# Pairing a minibinder with a strand of Internalin-A

How does a small protein hold a surface that offers both backbone hydrogen bonds and greasy side chains? This site on Internalin-A from Moraxella equi poses that problem: the binder must align its polar backbone with a target strand while fitting its side chains around leucines and aromatic rings.

Target sequence: MLFLNENEIQDFSALANLTQLTTLWLCHNQIQDISALANLTQLTKLDLSDNDIQDISILANLKQLTRLYFWKNQIQEISVLVNLINLEDLDLRDNPINPQDIEWLRQQLPNCYIYF

Starting binder: PPSKLLSEYVKDGEEMSVKEFADILDKIKKKHPNVVIAVKAFFEDGSLILGDLIVDEEEAEEKLELLAKDEYNEEEVNRVRISKDDIVRKEKN

Co-folded model of the target and the binder:
């Protein structure tokens, strides 16, 4: 059973049941699919840095987030982040994001410190 | 102290299902509604490890930053091993 760890990347789906979490660190895990996090609506701090994430659309429901870290991922589309009006810190460094979209996002979230 | 609450239900390094762990956290939150439940998840030897910290809300910020850096005192962090068979084989159900 070589590379069972590759199959167990989907094992993060078990986290969907931990709905009481307010802080979650999943950095350095080769994650691509974060749909398991969709029901963790009590999260205020989420670190997904150094993964292989592209689609962040499920974050639209995580409106209590104040700190969100996506350093070193594969994110291009960030429009969903405007829904996260409580963000205070956002790290988007080392993602293939158009800098004009970062400037647009700063205008939409003027109270959020965005690292790019 | 809130950081010791999980040790009343589990031994450090104990293996359990994710559902058993979720039920324990729910019981803790219901009894202590003002605690913060934080989890750092990573793989070790093909198993999902949940390092948790349960703290009161007033002191959560500094303690959670220490947990994120793995600089927190091990005596105040419980580690739970999520059963490899439970996660891998039951995801197909």
């Amino acid at each position: 059973m070589l590379f069972l760890n590759e199959n167990e990347i989907q094992d993060f789906s078990a986290l969907a049941n931990l709905t009481q979490l307010t802080t979650l660190w999943l950095c350095h895990n080769q994650i691509q699919d974060i749909s398991a996090l969709a029901n963790l609506t009590q999260l205020t701090k989420l670190d997904l840095s150094d993964n292989d994430i592209q689609d962040i659309s499920i974050l639209a429901n995580l409106k209590q987030l104040t700190r969100l870290y996506f350093w070193k991922n594969q994110i291009q589309e960030i429009s969903v982040l405007v829904n996260l009006i409580n963000l205070e810190d956002l790290d988007l460094r080392d993602n293939p994001i158009n800098p004009q979209d970062i400037e647009w996002l700063r205008q939409q979230l003027p109270n959020c410190y965005i690292y790019f | 102290p809130p950081s010791k609450l999980l040790s009343e239900y589990v031994k450090d390094g104990e293996e359990m299902s994710v559902k058993e762990f979720a039920d324990i956290l729910d019981k803790i939150k219901k009894k202590h509604p003002n605690v913060v439940i934080a989890v750092k998840a990573f793989f070790e030897d093909g198993s999902l490890i949940l390092g948790d910290l349960i703290v009161d809300e007033e002191e959560a910020e500094e303690k959670l930053e220490l947990l994120a850096k793995d600089e927190y005192n091990e005596e105040e962090v419980n580690r739970v091993r999520i059963s490899k068979d439970d996660i891998v084989r039951k995801e197909k159900n």

Every structure and outcome here is computed, and none has been tested by experiment.

At the start, binder Ile37, Val39 and Ala41, in the first strand, form backbone hydrogen bonds with target Thr22, Thr23 and Trp25. The binder's second helix meets target Ala14 and Leu18, and its third lies against Trp25. Each trial makes replacements in the incumbent, the best binder so far, and is judged against it.

## Trial 1: D26E+A41D+F43E

Problem: Would dropping D26E+A41D+F43E mean missing a better binder?

Solution: No, predicted binding declines, and the variant has no reliable pose. In the incumbent, binder Ala41 hydrogen-bonds through its backbone to target Trp25 and Asn29, while Phe43 rests on target Asp11 and Phe12. Carboxylates here may be costly to bury and repelled by Asp11. Binder Asp26, in the second helix, only grazes target Gln20.

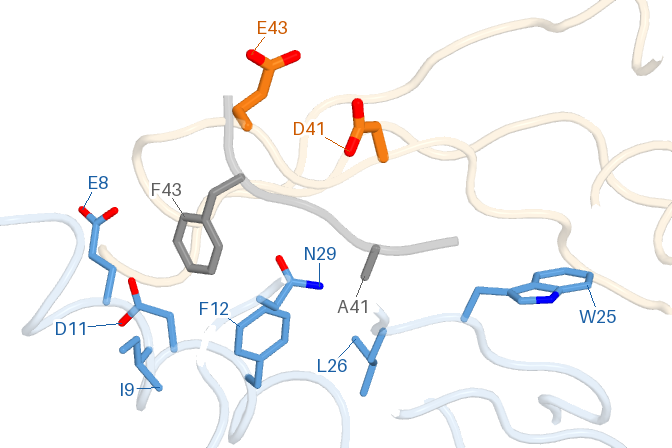
A41D and F43E are overlaid on the earlier pose near target Asp11, Phe12 and Trp25, with old side chains gray, new ones orange and target residues blue. In every panel, a dashed line is a polar contact in that particular model; the text follows the consensus of the predictions, so the two can differ.

## Trial 2: F21A+L25E+L48A

Problem: How does F21A+L25E+L48A change binding?

Solution: It erodes predicted binding, leaving the pose uncertain. From the binder's second helix, Phe21 covers target Leu18 and Leu25 brushes it; Leu48, in the second strand, skims target Phe12. Two truncations and a new charge probably strip away this hydrophobic cover.

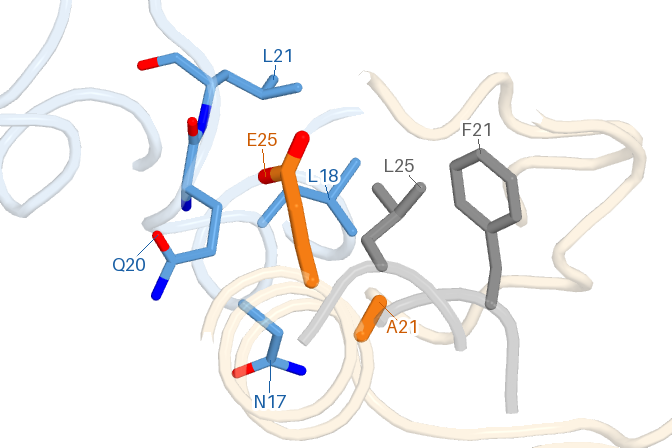
L25E and F21A are overlaid on the earlier pose near target Leu18 and Leu21.

## Trial 3: F21L+V36P

Problem: Does F21L+V36P favor or disfavor binding?

Solution: The prediction disfavors it, and no dependable pose emerges. Leucine keeps binder position 21 hydrophobic but may not match the ring's fit against target Leu18. Proline, replacing a valine that just reaches target Thr22, lacks an amide hydrogen and could distort the start of the pairing strand. Either might be responsible.

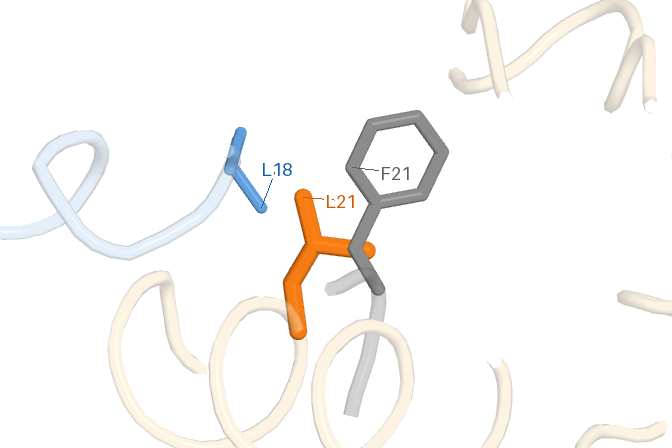
F21L is shown beside target Leu18.

## Trial 4: A22M+E91Y

Problem: I'm tempted to drop A22M+E91Y. Would I miss a better binder?

Solution: No, binding is expected to decline, with no settled pose. Binder Ala22, in the second helix, sits lightly against target Asn17 and Leu18, where methionine may need more room than there is. Binder Glu91, in the fourth helix, has no lasting target contact, so the tyrosine's part is unclear.

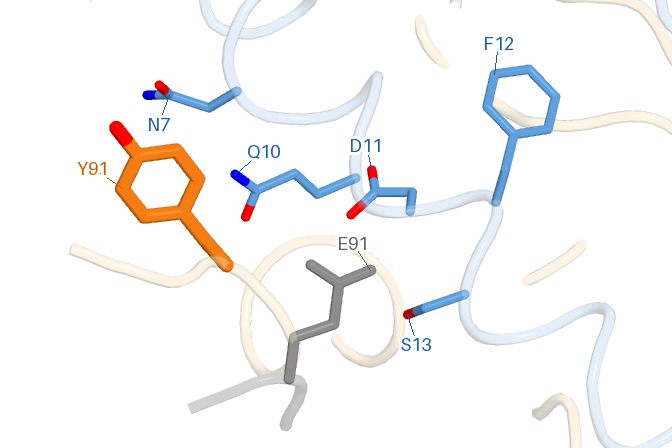
E91Y is overlaid on the earlier pose near target Gln10, Asp11 and Phe12.

## Trial 5: V10I+G51L+L67M

Problem: Explain briefly what V10I+G51L+L67M does to binding.

Solution: It greatly boosts predicted binding, and this variant becomes the incumbent. Binder Met67, in the third helix, lies on target Trp25 as leucine did, and its flexible thioether may suit the indole face. Binder positions 10, in a loop, and 51, in the second strand, stay off the target. Their larger side chains might firm up the fold, but the contacts do not explain the gain.

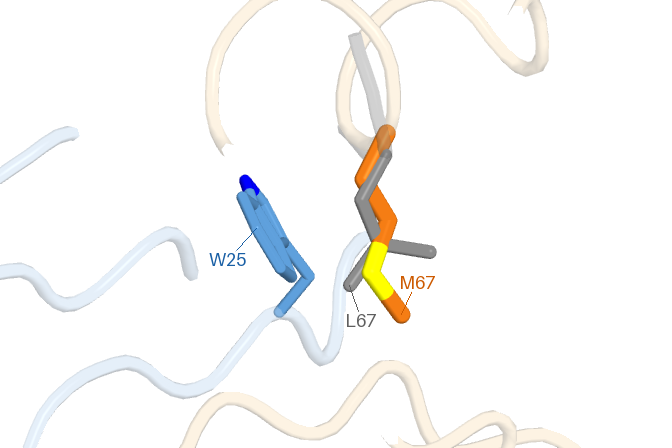
L67M is shown against target Trp25.

## Trial 6: V36L+E57K

Problem: Comment on whether V36L+E57K favors or disfavors binding.

Solution: It favors binding in the prediction, and both replacements are carried forward. Binder Val36 only grazes target Thr22 and Thr23, whereas the longer leucine settles against Thr22, although binder Leu64 loses its contact with Thr23. Binder position 57, in the third helix, makes no steady contact with either charge. Leucine's reach is a plausible cause, though untested alone.

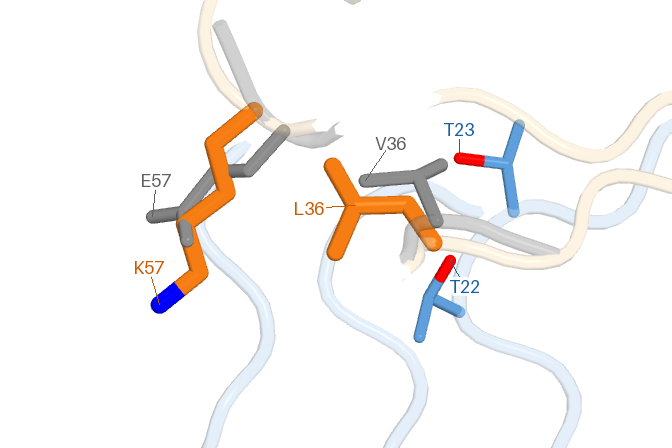
V36L and E57K are shown with target Thr22 and Thr23.

## Trial 7: A41V+A68L

Problem: If I set A41V+A68L aside, do I lose a better binder?

Solution: No, predicted binding falls steeply. Binder Val41 keeps alanine's contact with target Leu15 and backbone bond to Trp25, and adds Leu26, but loses the hydrogen bond to Asn29. Binder Phe43 leaves target Asp11 and Phe12 for Ile9. In the third helix, binder Leu68 meets Trp25 as alanine did. Extra bulk seems to unseat this end of the strand, and a new salt bridge from binder Glu65 to target Arg67 does not compensate.

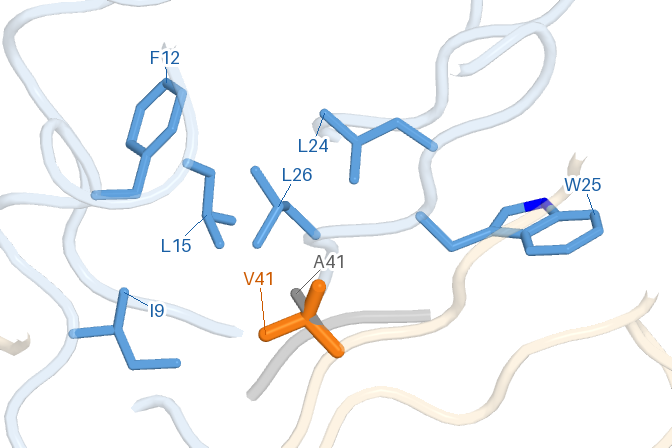
A41V is shown among target Leu15, Trp25 and Leu26.

## Trial 8: D12N+V35I+K90L

Problem: What does D12N+V35I+K90L do to binding?

Solution: It severely erodes predicted binding. Binder positions 12 and 35, in loops, and 90, in the fourth helix, have no steady target contact before or after, yet the pose shifts. Binder Ile37 leaves target Gln20 and Ala41 loses its bond to target Asn29, while Glu61 gains a salt bridge to target Arg67. The contacts do not reveal what triggers the move.

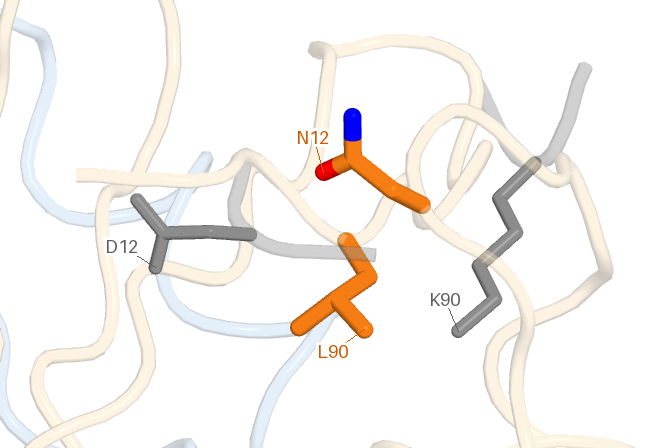
K90L and D12N are shown with the old binder overlaid on the new pose and no target residue close enough to draw.

## Trial 9: I37D+L64K+I87V

Problem: Is binding favored or disfavored by I37D+L64K+I87V?

Solution: The prediction strongly disfavors it and gives no reliable pose. Binder Ile37 lies against target Gln20 and Leu21 while its backbone pairs with Thr22 and Thr23; aspartate is poor at both hydrophobic packing and strand formation. Binder Leu64 rests on target Trp25 and Lys45, so lysine there could bring like charges together. Binder Ile87, in the fourth helix, merely brushes target Asp11.

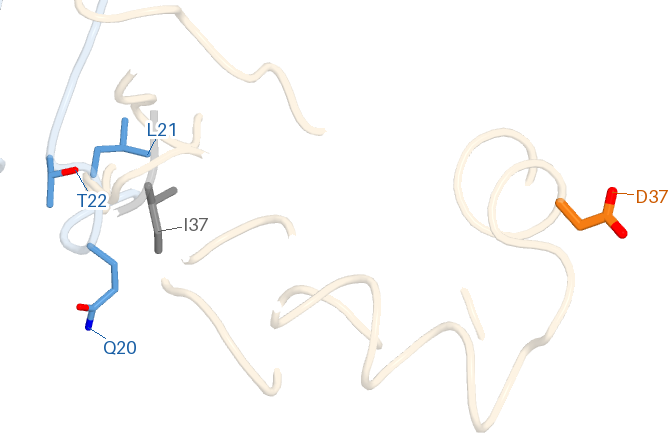
I37D is overlaid on the earlier pose beside target Gln20, Leu21 and Thr22.

## Trial 10: I24V+L36V+F43K

Problem: Would leaving out I24V+L36V+F43K cost us a better binder?

Solution: No, modelled binding drops sharply. Binder Phe43 covers target Gln10, Asp11 and Phe12, but lysine finds no steady partner, even with that aspartate available. Back at valine, binder position 36 only skims target Thr22, and position 24, in the second helix, stays off the target. The pose shifts, separating binder Ala41 from target Asn29 and binder Leu48 from target Phe12. Losing the ring is a likely contributor.

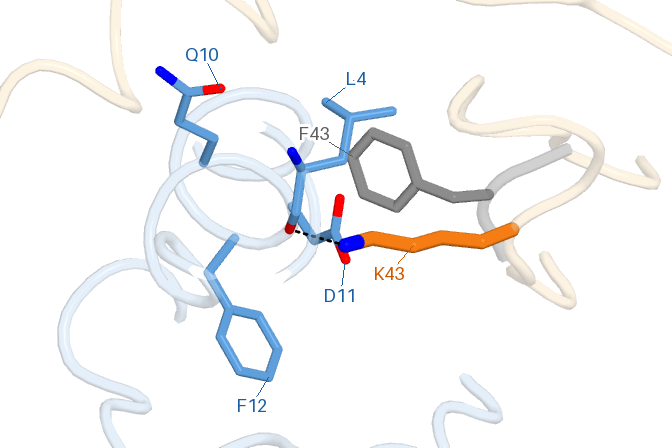
F43K is shown near target Gln10, Asp11 and Phe12.

## Trial 11: F21M+L48M

Problem: How does F21M+L48M affect binding?

Solution: It heavily erodes predicted binding, and the pose becomes uncertain. In the incumbent, binder Phe21 sits on target Leu18 and binder Leu48 on target Phe12. Methionine is hydrophobic too, but more flexible and differently shaped, which suggests that at least one of these spots needs a particular fit.

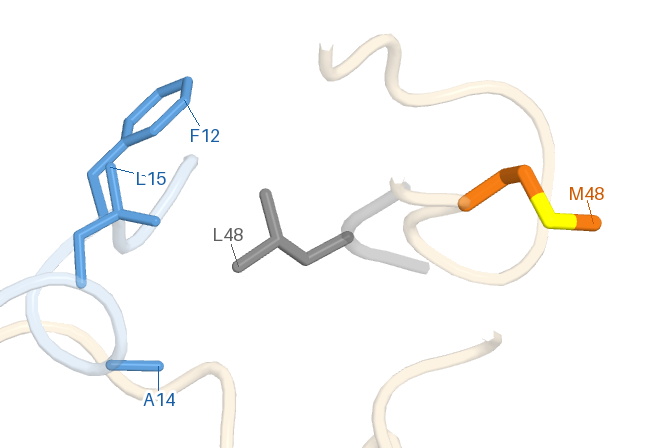
L48M is overlaid on the earlier pose near target Phe12, Ala14 and Leu15.

## Trial 12: A22L+A38G

Problem: Does A22L+A38G work for or against binding?

Solution: Strongly against, by prediction, with no settled pose. Leucine at binder position 22, like methionine earlier, may crowd target Asn17 and Leu18, which alanine just reaches. Glycine at binder position 38 removes the methyl group that meets target Thr23 and Trp25, and probably loosens the pairing strand.

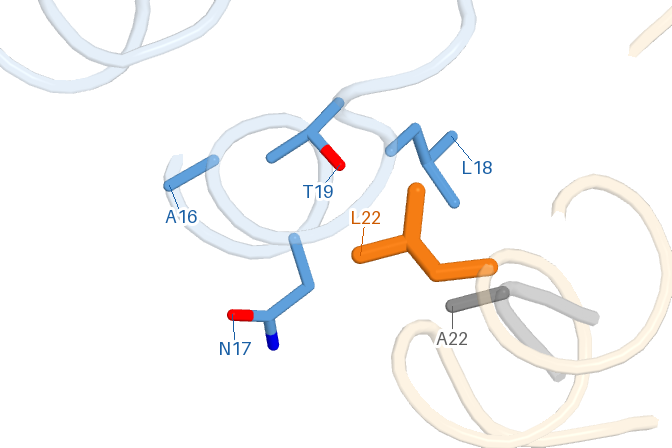
A22L is overlaid on the earlier pose near target Asn17 and Leu18.

## Trial 13: I37T+L64D+A68S

Problem: Suppose I drop I37T+L64D+A68S. Am I missing a better binder?

Solution: No, predicted binding is far weaker, and no dependable pose remains. Binder Ile37 contacts target Leu21, while Leu64 and Ala68 flank target Trp25, and all three turn polar. Aspartate might pair with target Lys45, but both charges have now accompanied losses at binder position 64, suggesting that nonpolar cover matters more.

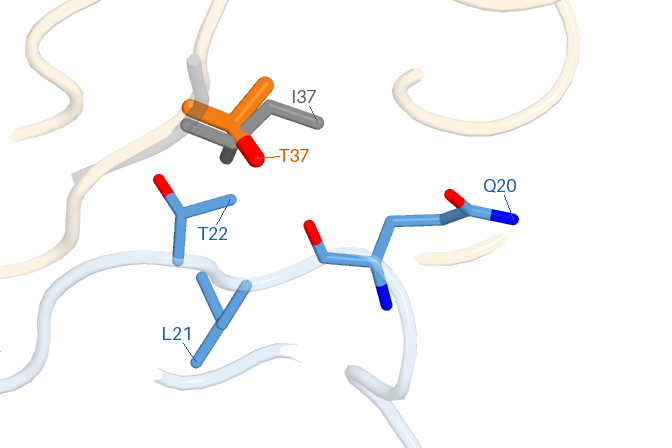
I37T is shown beside target Gln20, Leu21 and Thr22.

## Trial 14: L36T+A41G

Problem: Explain how L36T+A41G changes binding.

Solution: It erodes predicted binding greatly, leaving the pose in doubt. Threonine at binder position 36 lacks the reach that brings leucine onto target Thr22. Glycine at binder position 41 removes the methyl touching target Leu15 and frees a backbone that bonds to Trp25 and Asn29. Alongside the aspartate and valine variants, this hints that alanine is the best fit, though none changes it alone.

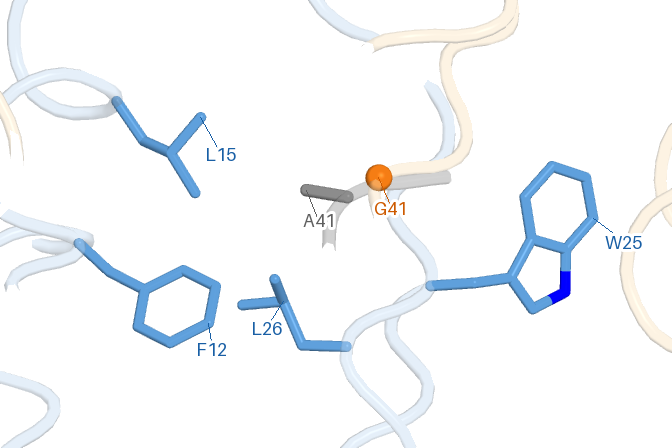
A41G is overlaid on the earlier pose near target Phe12, Leu15 and Trp25.

## Trial 15: I24V+D52I+D85N

Problem: Does I24V+D52I+D85N favor or disfavor binding?

Solution: The prediction favors it, and this variant becomes the incumbent. None of these binder positions holds a target contact before or after, and binder Ile37 loses its touch on target Gln20, so contacts do not explain the gain. Isoleucine may suit the binder's second strand better than Asp52, and with the loop replacement D85N it trims negative charge facing an acidic target. I24V also appears in trial 10, so it does not settle an outcome by itself.

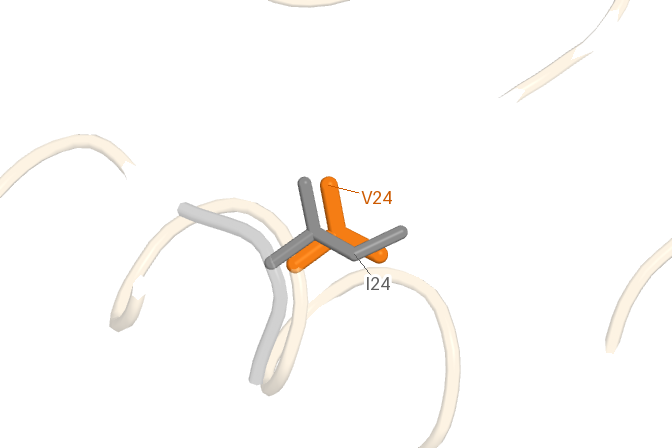
I24V is shown with no target residue close enough to draw.

## Trial 16: I37V+F43T+I82T

Problem: Would discarding I37V+F43T+I82T mean passing over a better binder?

Solution: No, binding is expected to fall steeply. Binder Val37 preserves isoleucine's backbone bonds and its contact with target Leu21. Binder Thr43, however, gives up target Gln10, Asp11 and Phe12 and only grazes Glu6 through Ile9. In the third strand, binder position 82 loses a faint touch on target Ala14, while binder Leu50 gains target Leu15. The missing ring again seems the likeliest cause.

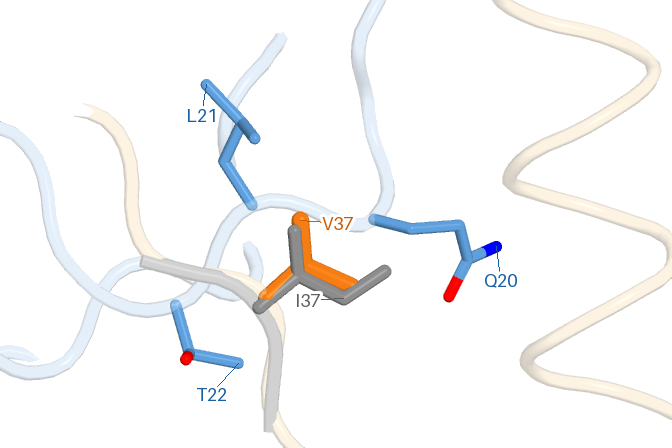
I37V is shown beside target Gln20, Leu21 and Thr22.

## Trial 17: L36Y+V39A+L50Q

Problem: What effect does L36Y+V39A+L50Q have on binding?

Solution: It erodes predicted binding by a wide margin. Binder Ala39 keeps valine's backbone bonds and its contact with target Leu21 but no longer reaches Leu24. Binder Tyr36, despite its size, only skims target Thr22, where leucine sits snugly. Binder Gln50, in the second strand, grazes target Leu15 and Leu18 as leucine did, but with a polar amide. Strand pairing apparently needs hydrophobic support.

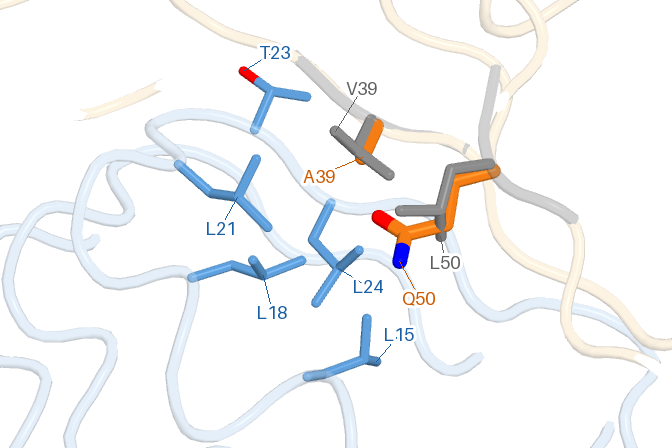
V39A and L50Q are shown near target Leu15, Leu18, Leu21 and Leu24.

## What this target wants

The best design comes from trial 15 and carries V10I+I24V+V36L+G51L+D52I+E57K+L67M+D85N. Its interface is confidently modelled, and its predicted binding is far better than the starting binder's.

Final binder: PPSKLLSEYIKDGEEMSVKEFADVLDKIKKKHPNVLIAVKAFFEDGSLILLILIVDKEEAEEKLELMAKDEYNEEEVNRVRISKNDIVRKEKN

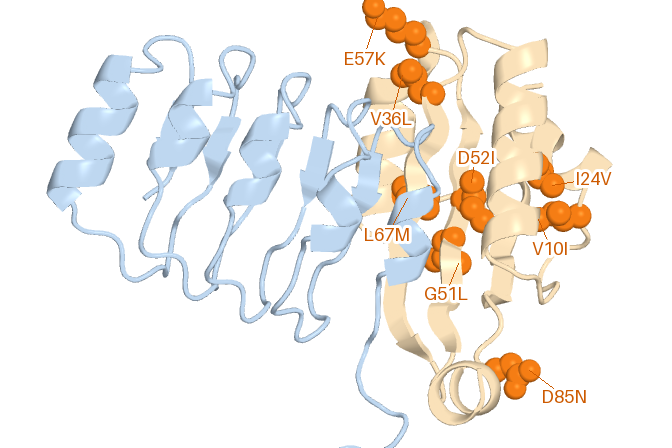
The final complex shows the target in pale blue and the binder in pale orange, with side chains that differ from the start as orange spheres.

The predictions favor a binder strand paired with target Thr22, Thr23 and Trp25, with binder Ala41 also bonding to Asn29. Along it they favor leucine at 36 against Thr22, branched hydrophobes at 37 and 39 against Leu21 and Leu24, and alanines at 38 and 41.

Around that strand, they favor binder Phe43 over target Gln10 to Phe12, binder Leu48 on target Phe12 and Leu15, and binder Phe21 on target Leu18, with a small residue at 22. Binder Leu64, Met67 and Ala68 give target Trp25 nonpolar cover.

They disfavor glycine or proline in the pairing strand, polar or charged groups at the hydrophobic contacts, added bulk at binder positions 22 and 41, and loss of either phenylalanine ring. Positions away from the target also matter, in both directions. Since replacements always come in groups, each preference for a single position remains an inference.